Client: Which surface of the target does this nanobody cover?

Consultant: A patch of helices and loops, rich in methionine and edged with polar residues, on a carboxymuconolactone decarboxylase-like domain-containing protein from Pseudomonadota. Every structure and binding effect here is computed, not measured.

Client: The target sequence is: MARLTVHTQETAPAGAKPYLEKIHEMMGMVPNVFGVFANAPVALQCYQELNQINAKTQFSPVEIEVIQITTAAYNQCQFCLAAHSVMAKQKLAFDDDFLTALQTGNPVDHKKYAALQAFTRAILENKGNVSDQELANFFAAGYTQQHVLEVFVGVSLATLTNYVNNLAHPEINPEWTEFAANLPETDPSAPKAYYL

The starting nanobody, numbered sequentially rather than by an antibody scheme, is: QVQLQESGGGSVQAGGSLTLSCAASGYIFIIFNMGWFRQAPGKENEGVAAIYFWFGKTTYADSVKGRFTISRDNAKDTVYLRMNSLKPEDTAIYYCASYVLVKESGEFETYWGQGTQVTVSS

Modelled complex:
Amino acid sequence: MARLTVHTQETAPAGAKPYLEKIHEMMGMVPNVFGVFANAPVALQCYQELNQINAKTQFSPVEIEVIQITTAAYNQCQFCLAAHSVMAKQKLAFDDDFLTALQTGNPVDHKKYAALQAFTRAILENKGNVSDQELANFFAAGYTQQHVLEVFVGVSLATLTNYVNNLAHPEINPEWTEFAANLPETDPSAPKAYYL
Amino acid sequence: QVQLQESGGGSVQAGGSLTLSCAASGYIFIIFNMGWFRQAPGKENEGVAAIYFWFGKTTYADSVKGRFTISRDNAKDTVYLRMNSLKPEDTAIYYCASYVLVKESGEFETYWGQGTQVTVSS
């Protein structure tokens, strides 16, 4: 079913094994997306380093997940939506309406977070070519030029995993199946009219 | 500054119960797991129980299975160790530990509490 090998600790290339062992120690298992990344140890390294860089941004943990879920919803990555929905509920206590709005691309009921969601989507829809008004709206919500650049950091991190999952079709780990079953249906194989 | 604070230790008679708690504080991005270790006098540090936050998985040392239960408060960065049917051999200093991604530094780090004494008398 997966289009690329989903490695385990035992099957992975030598350069990936330390990363997968660390993931197992941190999470208690290896999510299938990282089994896919292990086909290229530098790609797994890239993900890990981007994740650490993204943690250092000025965005709060809530704002980081707004960017991650908005990007995954736009890119129609069911695996990523499931994983980040767990994070949103586990750590951040997102209420159901807020999380559903993010997952479906509808404005969240929070003025500042809706502005972040809209700006993130504008970057994705326009390939970075946001309008003067879209940029002004982001500043008006209280964000800075530093935040503008840090949205690109978050989008880059999310898109890396979104695109790998969309290409490789790894199965969503069984432990996340409840979250996958509750997500709005998407068809990642369908052409997205708003890309062109 | 990530900090782990244990509480709930003390003295109890064999067959009794205690509940330990561990609260994580500081600017943390991700808690991957939290757990309990113990060190009895003259013995090496041993893992007791752990909970993994992303998957809800729990693990236990064989010596405590069926007697100890680890749990967490979903809304808090706090874990609990409910210890039932305590035996004298459970006497130890109990340490909380957590593996986290720290927001400010962007580093993966293991943090340890200062320990809480559990004493089980015959």

I'm deciding whether to order F108I. Does it bind better or worse?

Consultant: F108, in CDR3, rests against target K22, M26, Q48 and Q52. Predicted binding is about the same, so the starting sequence remains our working design. Isoleucine keeps only K22 and M26, and binder N33 loses a hydrogen bond, apparently at little cost.

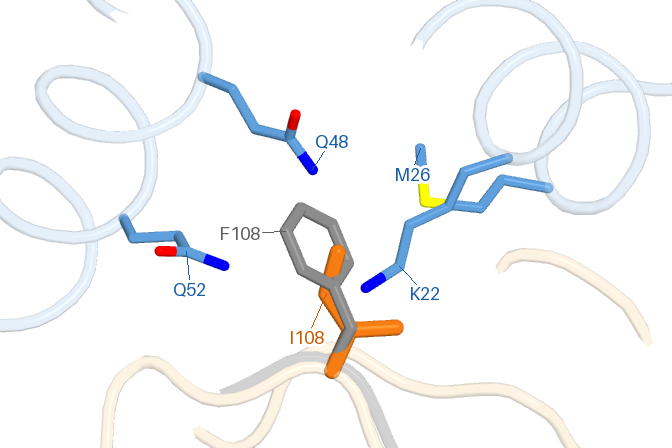
F108I beside target K22, M26, Q48 and Q52, with the old side chain gray, the new one orange and target residues blue. Only one of the repeated predictions is pictured each time, with dashes for its possible hydrogen bonds; some don't hold up in repeat predictions, and the text doesn't count them.

Client: What's the verdict on F55Y?

Consultant: F55, in CDR2, nestles among target M27, M29, P31, E175 and W176. The prediction is strongly detrimental, so F55 stays. No reliable binding pose emerges; perhaps the added hydroxyl fits poorly in this largely nonpolar spot.

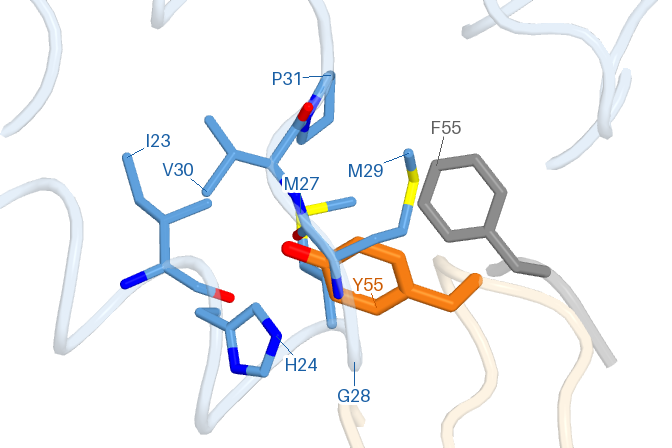
F55Y laid onto the earlier design's pose, near target M27, G28, M29 and P31.

Client: Is K103L likely to reinforce the interaction?

Consultant: K103, in CDR3, hydrogen-bonds to the target backbone at A55, T57 and F59, and touches A55 and S60. The mutation likely undermines binding severely, so we keep lysine. The model cannot place this design confidently. Leucine's side chain cannot donate hydrogen bonds to backbone carbonyls, which may explain the loss.

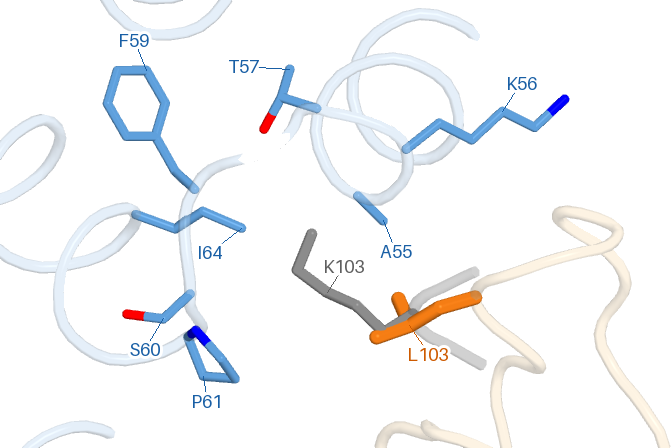
K103L near target A55, T57, F59 and S60.

Client: Does Y99V compromise recognition?

Consultant: Y99, in CDR3, leans on target M26. Predicted recognition improves, making this the working design. Valine still touches M26. Binder F32 gains target M27 and binder K103 gains target P61, while binder F108 leaves target K22. A smaller side chain may let its neighbours settle closer.

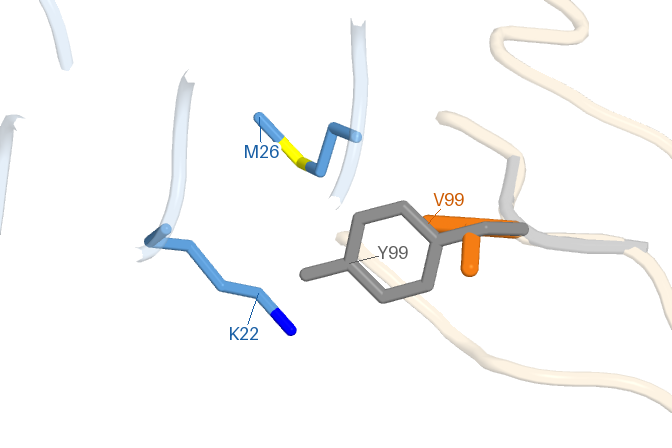
Y99V beside target K22 and M26.

Client: How does F55L+K103T compare with the working design?

Consultant: Binder F55 sits between the target loops bearing M29 and W176, while binder K103 bonds to the backbone around target T57. This design probably underperforms by a wide margin and is dropped. It has no dependable pose. Losing lysine's bonds could suffice, but the mutations' effects cannot be separated.

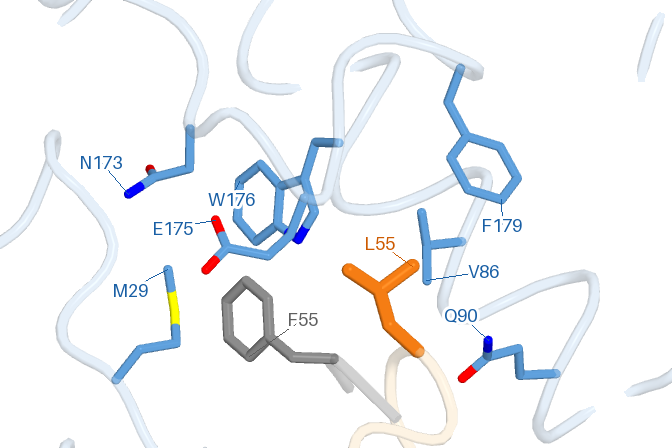
F55L near target M29, V86, E175 and W176.

Client: Does N33D leave affinity intact?

Consultant: N33, in CDR1, hydrogen-bonds to the backbone of target E25 and M26. Predicted affinity drops sharply, so N33 stays. Aspartate only grazes those residues, and binder K103 loses target P61. The likely trouble is replacing a hydrogen-bond donor with a negative charge near backbone carbonyls.

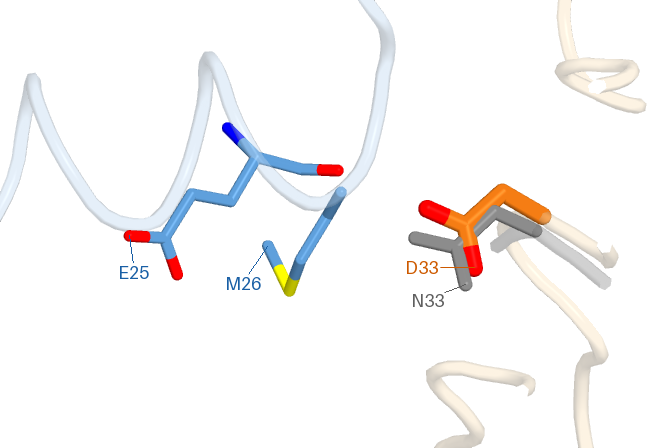
N33D beside target E25 and M26.

Client: If I order K103F, should I expect better or worse binding?

Consultant: Besides its backbone bonds, binder K103 now lies against target S60 and P61. Expect far worse binding; we retain lysine. No trustworthy pose results. As with leucine, hydrophobic bulk seems no substitute for the ammonium group.

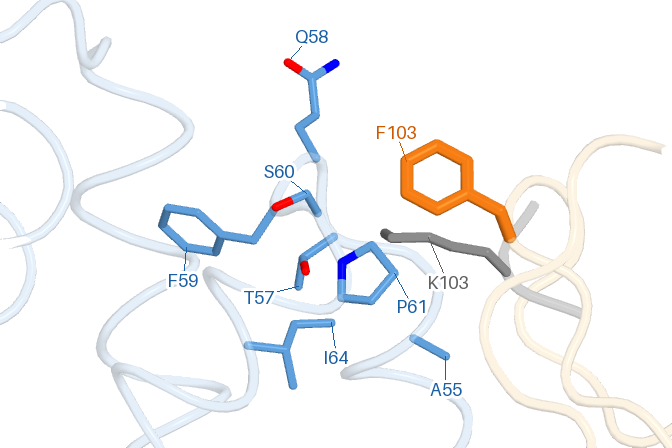
K103F near target A55, T57, F59, S60 and P61.

Client: Your verdict on W54M+F55I?

Consultant: In CDR2, W54 contacts target M27, A83, M87 and W176, and its backbone bonds to W176. F55 contacts target M27, M29, P31, E175 and W176. The pair is predicted to be beneficial and joins the working design. Methionine keeps M27, M87 and the backbone bond; isoleucine touches G28, M29 and E175. Binder K57 loses its bond to target G28. Smaller hydrophobic residues may fit more comfortably, but the contacts don't explain the gain, and neither mutation alone can take credit.

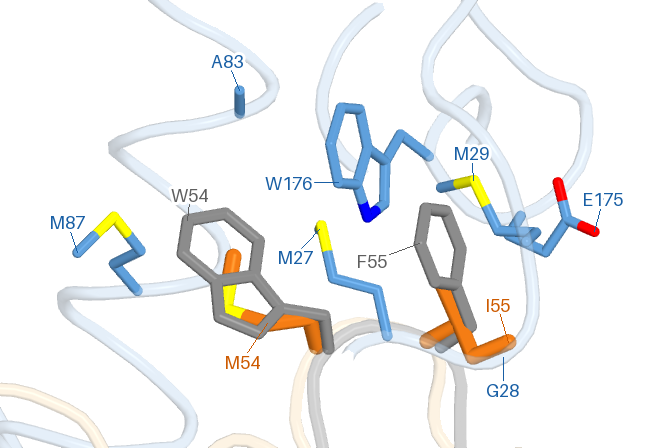
W54M+F55I among target M27, G28, M29, M87, E175 and W176.

Client: Would F29Y+I31R reinforce the interaction?

Consultant: In CDR1, F29 lies against target A55, P61 and I64, while I31 has no consistent contact. The interaction is likely undermined, so the pair is set aside. Tyrosine adds target M87 and a hydrogen bond to E65, and arginine's backbone bonds to target K91. Those gains don't explain the decline, though arginine's positive charge near K91 might.

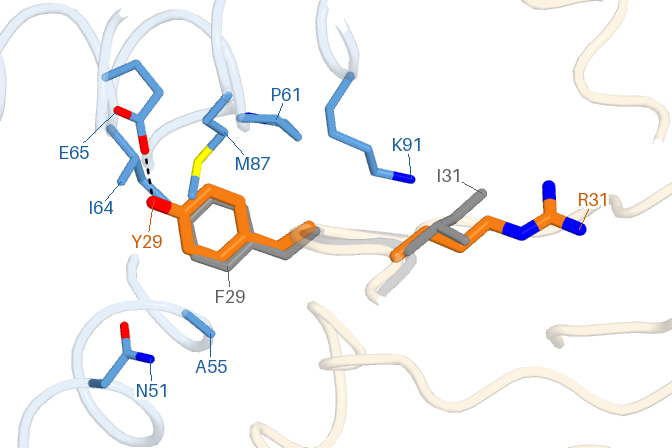
F29Y+I31R near target A55, P61, I64, E65, M87 and K91.

Client: Does Y52W+S105E compromise recognition?

Consultant: Y52, in CDR2, covers target M26, M27 and G28; S105, in CDR3, just brushes target K56. Predicted recognition is badly compromised, so neither is kept. Tryptophan loses M26, and glutamate still hardly reaches K56. Elsewhere, CDR2 gains target V86 and K91, but binder F29, F32 and K103 lose contacts. The larger ring may shift the nanobody, although glutamate could also contribute.

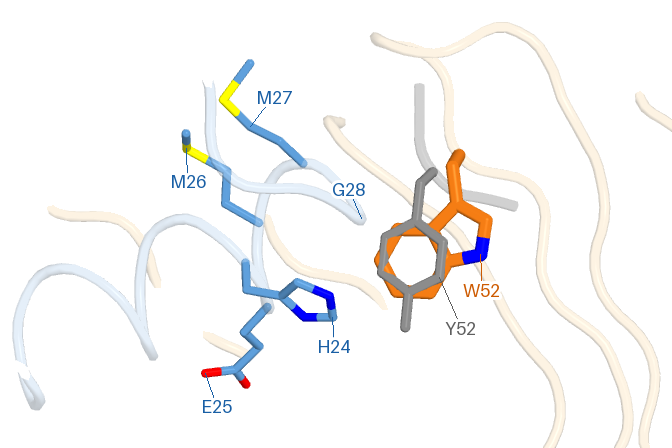
Y52W beside target M26, M27 and G28.

Client: How would you evaluate F29Y alone?

Consultant: Binder F29 again starts against target A55, P61 and I64. This probably outperforms the working design and replaces it. Tyrosine preserves that packing, reaches M87 and hydrogen-bonds to E65, apparently suiting a nonpolar patch with an acidic edge. That points to I31R as the earlier pair's liability.

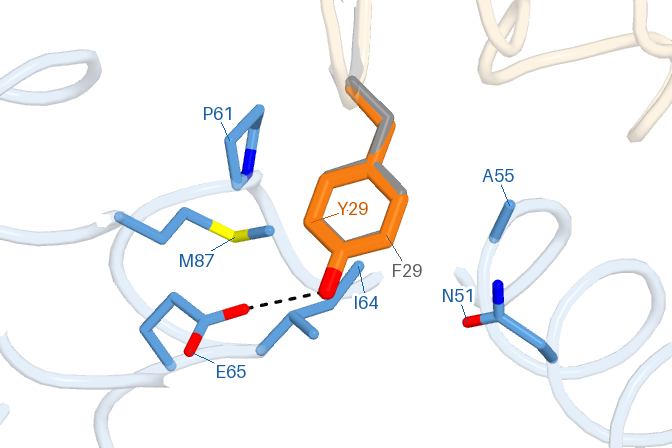
F29Y among target A55, P61, I64, E65 and M87.

Client: Is affinity preserved with T110E?

Consultant: T110, in CDR3, makes no lasting target contact. Computed affinity is essentially intact, and the working design stands. Glutamate finds no steady partner either, which probably explains the indifference.

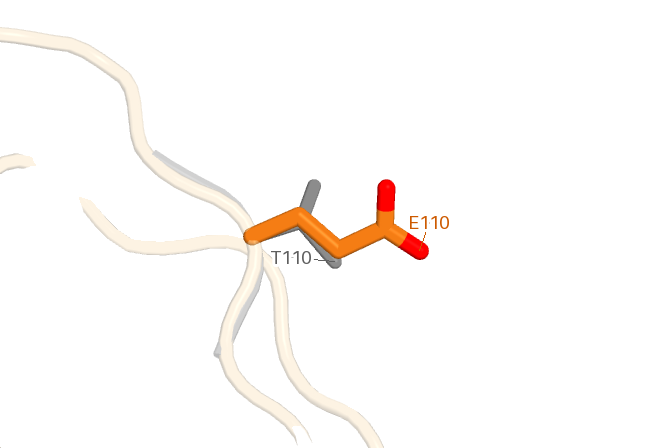
T110E, with no target residue close enough to draw.

Client: I'm considering I55Y+S105N. Better or worse?

Consultant: Binder I55 touches target G28, M29 and E175, and binder S105 skims target K56. Predicted binding is much worse, so both stay unchanged. Tyrosine contacts M27, M29 and E175 and bonds to M27's backbone, while asparagine remains marginal. These contacts offer no clear explanation. The result echoes F55Y, but S105N cannot be cleared.

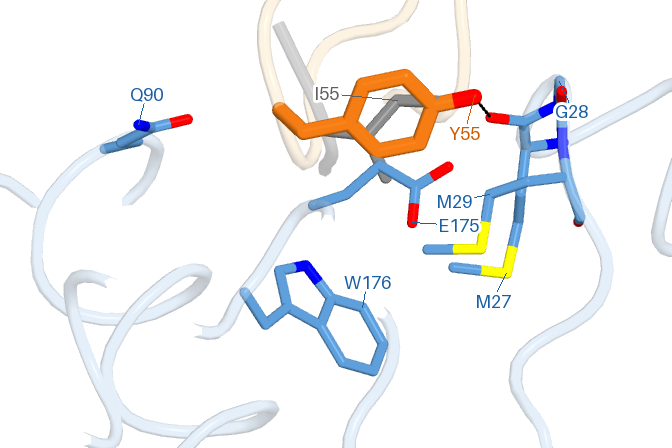
I55Y near target M27, G28, M29 and E175.

Client: And the verdict on E107S?

Consultant: E107, in CDR3, has only glancing contact with target Q52. The prediction is neutral, so we keep E107. Serine is equally peripheral, suggesting the charge matters little here.

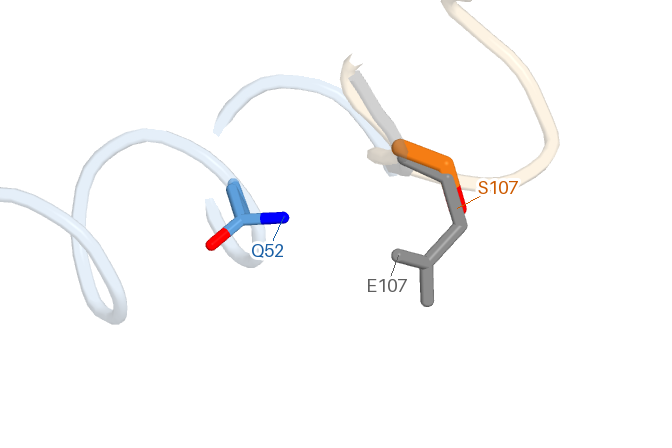
E107S beside target Q52.

Client: Is I31R+F53D likely to strengthen the interaction?

Consultant: Binder I31 now rests on target K91, and F53, in CDR2, scarcely meets target Q90. Binding is likely much weakened, so the pair is dropped. Aspartate forms a salt bridge with K91, but arginine, despite a backbone bond, brings its like charge close to that lysine. Binder K57 gains a salt bridge to target E175, yet binder Y29 loses its E65 bond, and binder Y27 and F32 lose packing. Repulsion and a disturbed CDR1 may outweigh the gains, though neither mutation is isolated here.

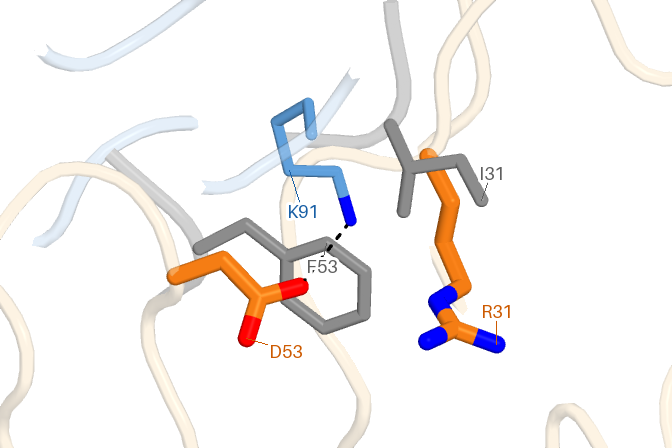
I31R+F53D beside target K91.

Client: Which design comes out best overall?

Consultant: F29Y+W54M+F55I+Y99V, predicted to bind far better than the start, with a confidently modelled interface. Its sequence is: QVQLQESGGGSVQAGGSLTLSCAASGYIYIIFNMGWFRQAPGKENEGVAAIYFMIGKTTYADSVKGRFTISRDNAKDTVYLRMNSLKPEDTAIYYCASVVLVKESGEFETYWGQGTQVTVSS

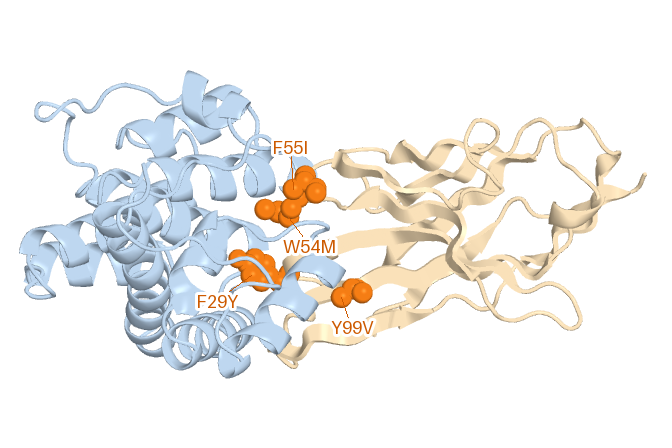
The final complex, with the target pale blue, the binder pale orange and the side chains of F29Y+W54M+F55I+Y99V as orange spheres.

Client: So what does this target want from a binder?

Consultant: The predictions favor hydrophobic cover for target M26, M27, M29 and M87, supplied by binder I30, F32, Y52, M54, I55, V99 and F108. Bigger need not be better: valine is preferred to tyrosine at 99, and M54 with I55 to the original aromatic pair.

They also favor well-placed hydrogen-bond donors: binder K103 for the target backbone at A55, T57 and F59, binder N33 for the backbone at E25 and M26, and binder Y29 for target E65. Binder positions 107, 108 and 110 tolerate the mutations tried.

On the binder, the predictions argue against hydrophobic replacements for K103, aspartate at 33, tyrosine at 55 and arginine at 31. Y52W and F53D deserve caution too, though each appears only alongside another mutation.